Variants of a nanobody against a methyltransferase-family protein

The target is a methylated-DNA-[protein]-cysteine S-methyltransferase DNA binding domain-containing protein from Gammaproteobacteria.

Target sequence: MSDTSPNHLQTDARQRLYTALAGIPAGYVISYGQLAALAGFTRRARWAGQVLKHLPADTRLPWHRVVNAQGKISLPPGPAAERQKALLEAEGVMVSDSLRINLRQYAWIPPLSDG

Starting nanobody sequence: EVQLVESGGGLVKPGGSLRLSCAASGFAVSEVLMFWFRQAPGKEREFVSAIKLNGGTDYADSVKGRFTISRDNAKNSLYLQMNSLRAEDTAVYYCVTPYVVDGEIDYYWGQGTLVTVSS

Backbone model:
């Protein structure tokens, strides 16, 4: 009945990450590191990225609002990166031709983060 | 050096109005995202409002229609016009802006200005 396996603990972490992801408002971005921290895991930006990579193609979660620590779209140049850029631009986030976003202009302040 | 200095707080009766100011130095308010946050006694800091580079604004549901964020680029200042004030608006109000140092995002917070809404 109750499941205390390591997979259950990973499932709980993914749920916290999904909750944090859902809370990012349109017109803003956060980093993978900030997203991981909201889920309770400092220094786990790569893990957050892997969780987002495996989201279903029809997800309603705003994965496009997550960028790397330098404000760059992490996807390689191509259709997927252009799709993320287009979603952000539709929300009023300026994305450069080099796939960068000025974090000073668009970085959301996640709850529970004091720096 | 970056500084954010809030002012304009005070005691006001329910239904009253106040205008908060945040004087910024060390950067241009027109070039960055600016926020108002507040913290009531015994509560966590909560989002109040934001103004984006393109002039777009966002508000917490609890203040929509009552509060207005704005900025004055010539005075390098951020404002919060607060109307129809309620007891639950009692809090210390902070202006906040993101910055990046050594590849990490962080936030400058002002020291805050106290707003008390009481009969």
């Amino acid at each position: 009945m109750s499941d205390t396996s390591p997979n259950h603990l990973q499932t709980d972490a993914r749920q916290r990450l999904y909750t944090a992801l859902a809370g990012i408002p349109a017109g803003y971005v956060i980093s993978y590191g900030q997203l991981a921290a909201l889920a309770g895991f400092t220094r786990r930006a790569r893990w957050a990225g892997q969780v987002l990579k495996h989201l279903p193609a029809d997800t309603r979660l705003p994965w496009h609002r997550v960028v790397n620590a330098q404000g760059k779209i992490s996807l390689p140049p191509g259709p997927a990166a252009e799709r993320q850029k287009a979603l952000l631009e539709a929300e009023g986030v300026m994305v450069s031709d080099s796939l960068r976003i000025n974090l000073r202009q668009y970085a959301w302040i996640p709850p529970l983060s004091d720096g | 050096e970056v500084q954010l200095v809030e002012s304009g707080g005070g005691l006001v009766k329910p239904g009253g109005s106040l205008r908060l100011s945040c004087a910024a130095s060390g950067f241009a308010v027109s070039e960055v995202l600016m926020f108002w946050f507040r913290q009531a006694p015994g509560k966590e800091r909560e989002f109040v409002s934001a103004i984006k580079l393109n002039g777009g604004t966002d508000y917490a549901d609890s203040v929509k229609g009552r509060f207005t964020i704005s900025r004055d680029n010539a005075k390098n200042s951020l404002y919060l016009q607060m109307n129809s004030l309620r007891a639950e608006d009692t809090a210390v109000y902070y202006c906040v802006t993101p910055y990046v140092v050594d590849g990490e995002i962080d936030y400058y917070w002002g020291q805050g200005t106290l707003v008390t809404v009481s009969s």

Every structure and every effect on binding described here is computed rather than measured.

The first variant carries Y99D+I105L, both in CDR3 (numbering is sequential along each chain). Due to this pair, the predicted interaction is reinforced. The binder's Tyr99 only grazes target Arg104, whereas Asp99 forms a salt bridge with it. Binder Leu105 keeps the isoleucine's hydrophobic contacts with target Leu103 and Ala107 but lets go of target Gln34. Pairing a carboxylate with the arginine is the likelier source of the gain, although the mutations are not tested separately. This variant becomes the current lead.

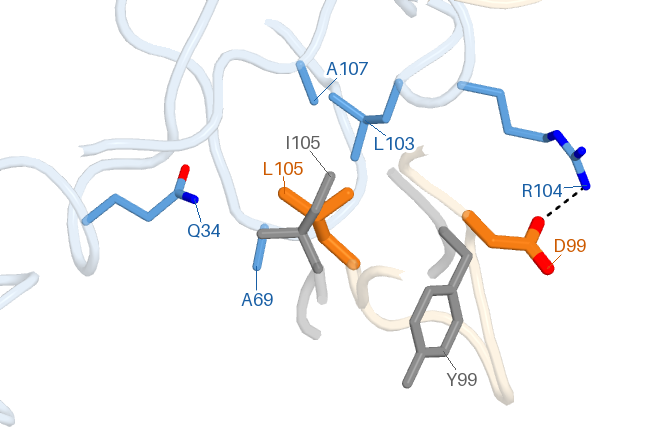
Y99D+I105L near target Gln34, Leu103, Arg104 and Ala107, with old side chains in gray, new ones in orange and target residues in blue. Throughout, dashed lines are the polar contacts of just the one model drawn; the text counts only contacts that most of the models share.

In the K52Y variant, predicted recognition of the target is far poorer than in the current lead. Lys52, in CDR2, lies against target Tyr28, and with tyrosine in its place the nanobody cannot be placed reliably on the target. A rigid ring may not fit where the flexible lysine does. Lys52 stays.

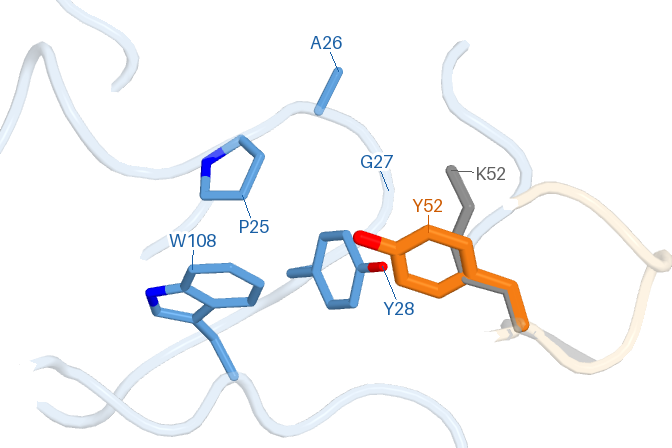
K52Y, laid onto the earlier design's pose, near target Gly27, Tyr28 and Trp108.

Next is V32H+F35E, in CDR1, and predicted binding worsens sharply. In the current lead, Val32 touches target Arg104, while Phe35 rests against target Trp108 and Ile109. The variant has no dependable binding geometry and is set aside. Burying a carboxylate against those hydrophobic loop residues should be costly, though the histidine may contribute too.

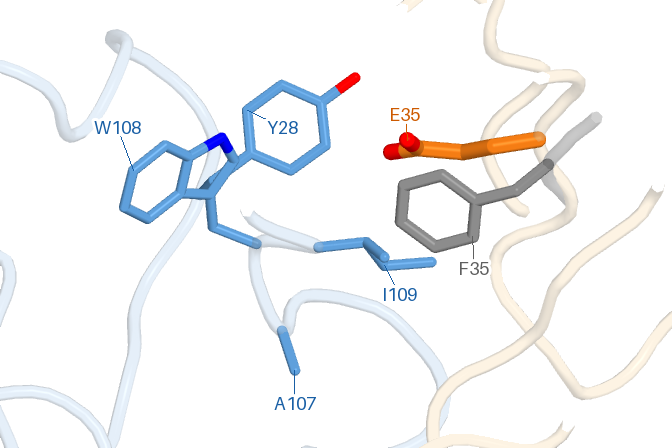
F35E with target Tyr28, Ala107, Trp108 and Ile109.

Under V32W+L33S, the computed affinity moves steeply downward. In CDR1, Trp32 still touches target Arg104, and Ser33 preserves the leucine's main-chain hydrogen bond to that residue. But Leu33 fits against target Tyr28, Gln105 and Tyr106, and of these the serine reaches only Gln105, adding a hydrogen bond to its backbone.

New contacts elsewhere do not compensate: the backbone of binder Gly103 hydrogen-bonds to target Gln70, and binder Tyr107 meets target Gln34 and Pro110. Lost leucine packing is a plausible cause, but the bulky tryptophan cannot be cleared. Neither mutation is kept.

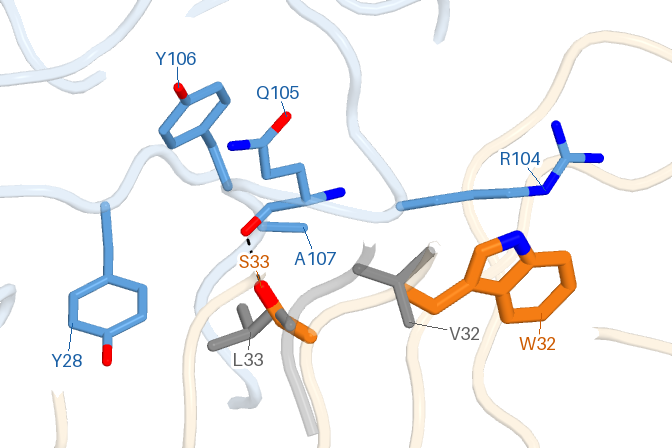
V32W+L33S with target Tyr28, Arg104, Gln105 and Tyr106.

Due to V32L+F35I, the modelled interaction is severely undermined. Both side chains remain hydrophobic, yet no convincing complex emerges, and the pair is dropped. A branched isoleucine may fail to cover target Trp108 and Ile109 as the flat phenyl ring does, or leucine may be too large for the valine's place beside target Arg104.

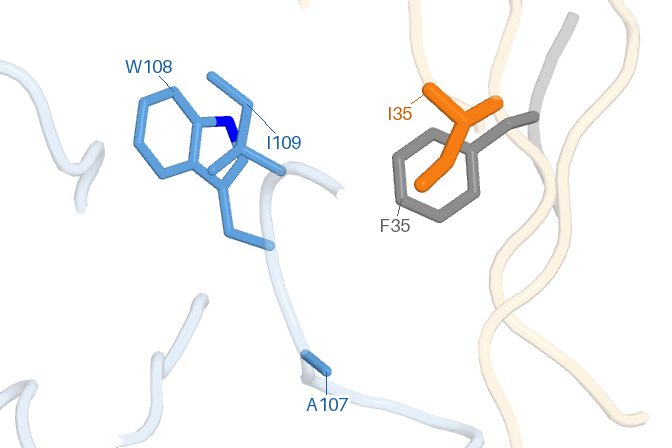
F35I with target Ala107, Trp108 and Ile109.

In the F35Y variant, recognition is predicted to be poorer than in the current lead. The ring still lies on target Trp108 and Ile109, and the tyrosine adds hydrogen bonds to the target backbone at Ala107 and Ile109. Binder Glu44 also picks up target Leu112. These contacts do not explain the loss, though the new bonds may not repay the cost of stripping water from the hydroxyl. Phe35 is retained.

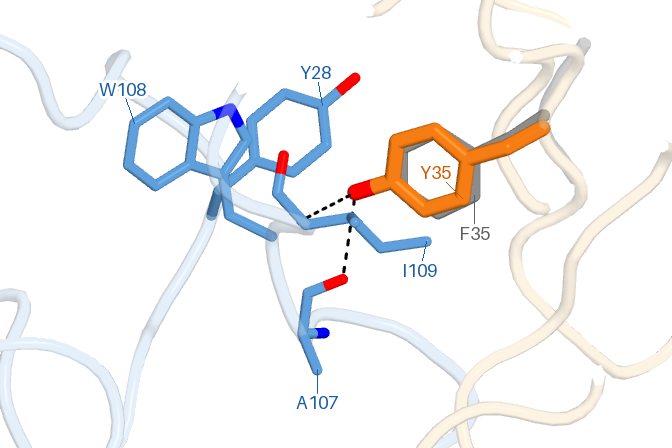
F35Y with target Tyr28, Ala107, Trp108 and Ile109.

With F35K, at the same position, predicted binding worsens greatly. The phenylalanine's fit against target Trp108 and Ile109 gives way to a complex too uncertain to interpret. A charged amine presumably suits this nonpolar patch poorly, and because the mutation comes alone, the loss can be assigned to binder position 35. The current lead stands.

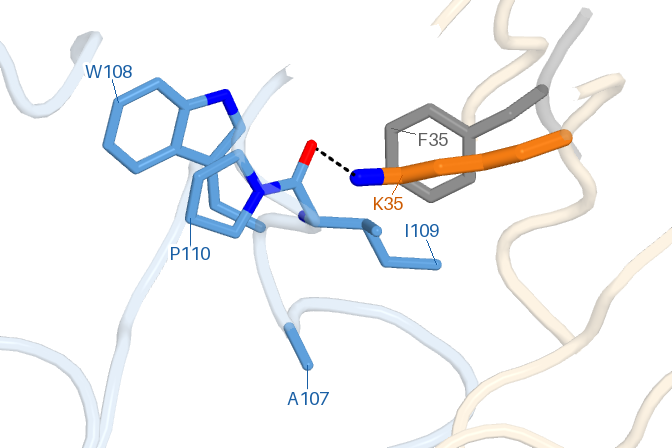
F35K with target Ala107, Trp108, Ile109 and Pro110.

Under A28T, the expected affinity hardly moves. Neither alanine nor threonine at this CDR1 position makes a lasting contact with the target, which probably explains the indifference. The mutation is not carried forward.

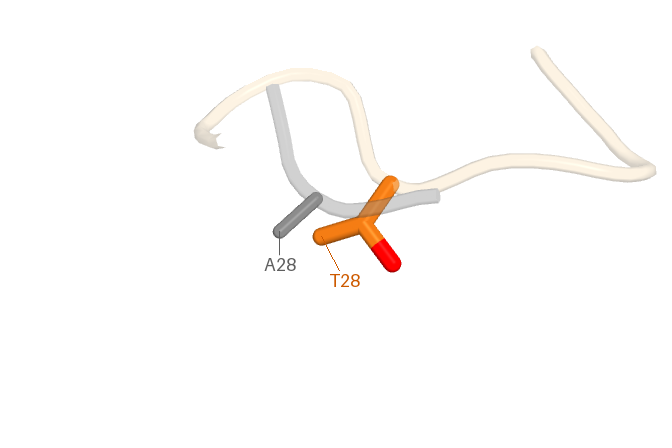
A28T, with no target residue close enough to be drawn.

Due to V32D, the predicted interaction is undermined. The binder trades valine packing against target Arg104 for a salt bridge to it, and its Tyr107 gains a contact with target Pro110. The arginine already has a partner in binder Asp99, so another carboxylate may add too little to offset its desolvation and the lost nonpolar contact. Val32 stays.

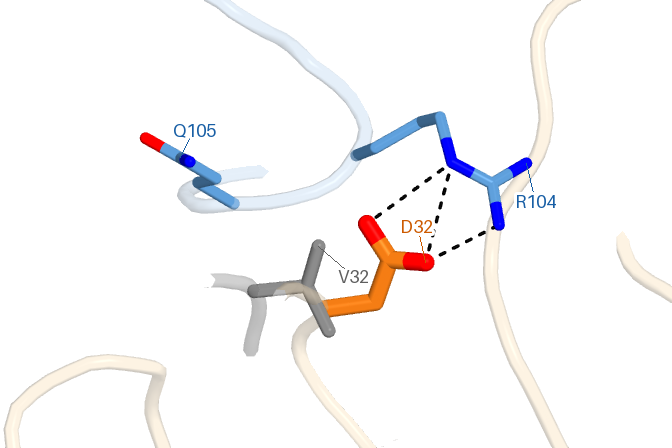
V32D with target Arg104 and Gln105.

In the F35I+D99Q variant, computed recognition is far poorer than in the current lead. The mutations remove both the ring that covers target Trp108 and Ile109 and the charge that pairs with target Arg104, and the nanobody's placement becomes uncertain. Either loss could matter, and neither mutation is adopted.

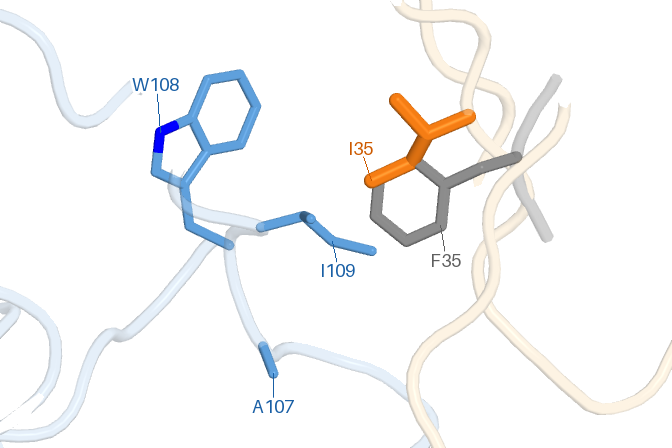
F35I beside target Ala107, Trp108 and Ile109.

For F35H+V96L, the prediction is that binding worsens drastically. Binder Phe35 and Val96, the latter in CDR3, converge on target Ile109 in the current lead, but the variant gives no trustworthy arrangement to compare. A more polar ring and a larger neighbor could each disturb that hydrophobic cluster. Both are discarded.

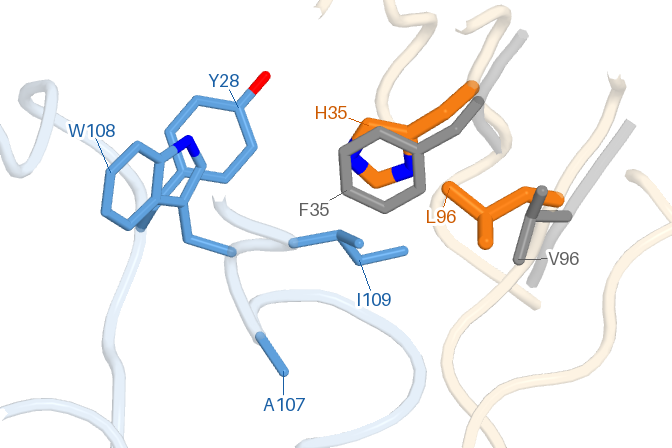
F35H+V96L with target Tyr28, Ala107, Trp108 and Ile109.

Under V100K, the modelled affinity stays about where it is. Val100, in CDR3, only brushes target Leu103 and Arg104, while the lysine settles against that leucine, presumably through its methylene chain. The contact seems to bring little net benefit, and the current lead keeps its valine.

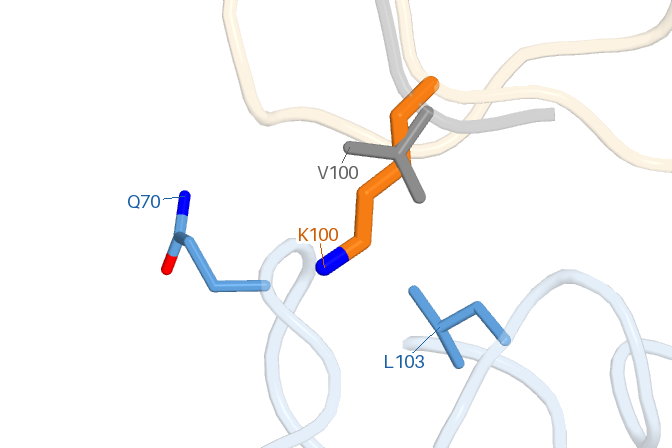
V100K with target Gln70 and Leu103.

Due to L53V, the computed interaction is reinforced. Leucine and valine at this CDR2 position both sit against target Gln105, so the contacts offer no clear reason. Perhaps the shorter, beta-branched side chain gives up less freedom on binding. This variant becomes the current lead, adding L53V to Y99D+I105L.

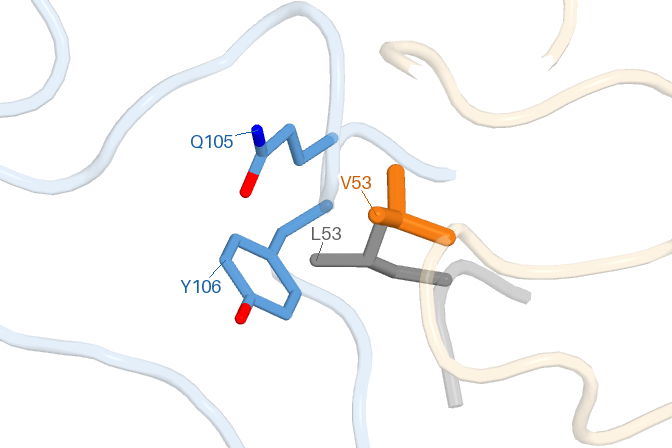
L53V with target Gln105 and Tyr106.

In the A50F+D106W variant, predicted recognition falls far below that of the current lead. Ala50, in CDR2, is just within reach of target Tyr28, and Asp106, in CDR3, has no persistent target contact. With both enlarged, no well-defined complex is found. Crowding by the new phenylalanine is one possibility, though the tryptophan's share is unknown. The pair is left behind.

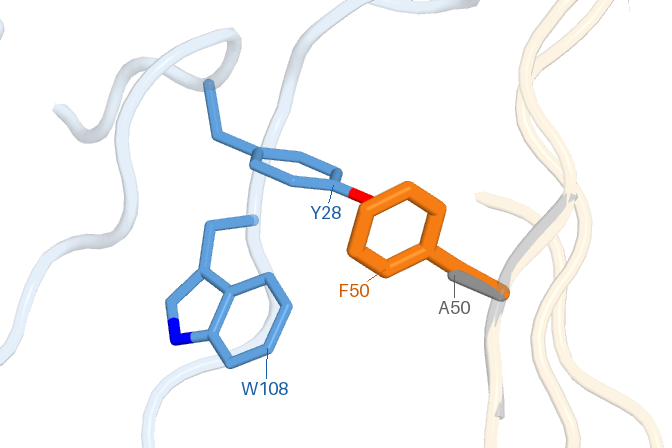
A50F, laid onto the earlier design's pose, near target Tyr28 and Trp108.

The next mutation is L33A, and modelled binding worsens. Alanine keeps the main-chain hydrogen bond with target Arg104 but loses the leucine's contacts with target Tyr28, Gln105 and Tyr106. The backbone hydrogen bond from binder Glu31 to target Gln105 also disappears. Binder Phe35, Phe37 and Leu105 gain contacts with target Tyr28, Pro111 and Gln34, respectively, without making up the difference. The leucine's bulk appears to matter in its own right, and it is kept.

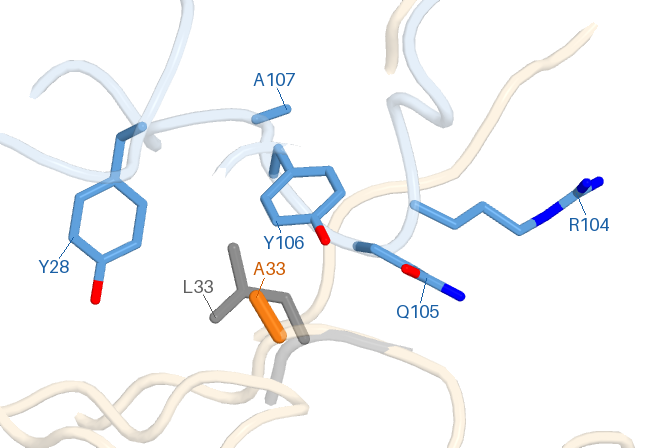
L33A with target Tyr28, Arg104, Gln105 and Tyr106.

Under D106Y, the predicted affinity is essentially unmoved. Neither side chain engages the target consistently, so exchanging a charge for a ring at this CDR3 position probably goes unfelt at the interface. The binder keeps Asp106.

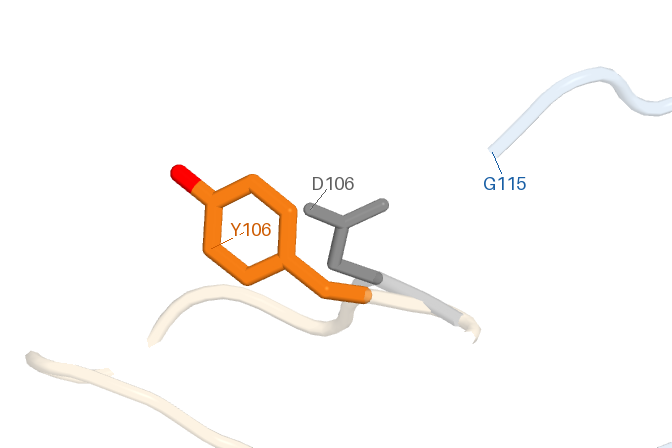
D106Y with target Gly115.

The best design overall carries L53V+Y99D+I105L. It is predicted to bind far better than the starting nanobody, and its interface is modelled with moderate confidence.

Final sequence: EVQLVESGGGLVKPGGSLRLSCAASGFAVSEVLMFWFRQAPGKEREFVSAIKVNGGTDYADSVKGRFTISRDNAKNSLYLQMNSLRAEDTAVYYCVTPDVVDGELDYYWGQGTLVTVSS

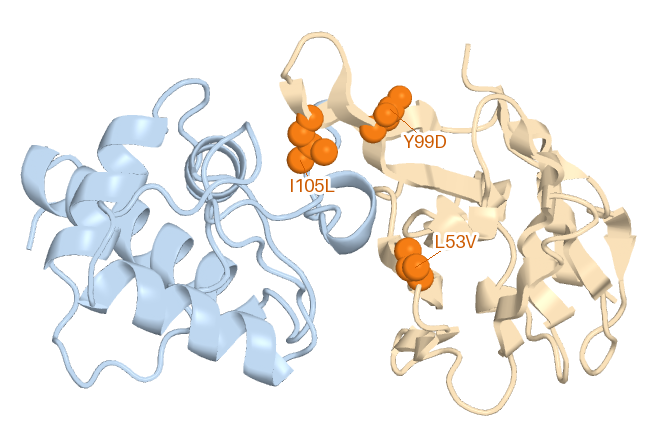
The whole final complex, with the target in pale blue, the binder in pale orange and the side chains that differ from the start as orange spheres.

Against this target, the predictions favor a binder with well-fitted hydrophobic side chains in CDR1: phenylalanine at position 35 against target Trp108 and Ile109, and leucine at 33 against target Tyr28, Gln105 and Tyr106. Around target Arg104, they favor a small nonpolar valine at binder position 32 and a salt-bridging aspartate at 99, whose benefit is seen only together with leucine at 105. In CDR2, they prefer lysine to tyrosine at 52 and valine to leucine at 53.

Binder Phe37, Phe47 and Val96 complete the nonpolar cover of the target loop, while binder Asp58 hydrogen-bonds to target Tyr28, and binder Tyr107 to target Gln34 and the Trp108 backbone, although none of these is mutated alone. The single mutations at binder positions 28, 100 and 106 make little difference. The predictions argue against putting a charge or even a hydroxyl at binder position 35, trimming Leu33, placing an acid at 32 or introducing a tyrosine ring at 52. An added hydrogen bond or salt bridge does not guarantee better predicted binding where a nonpolar side chain already fits.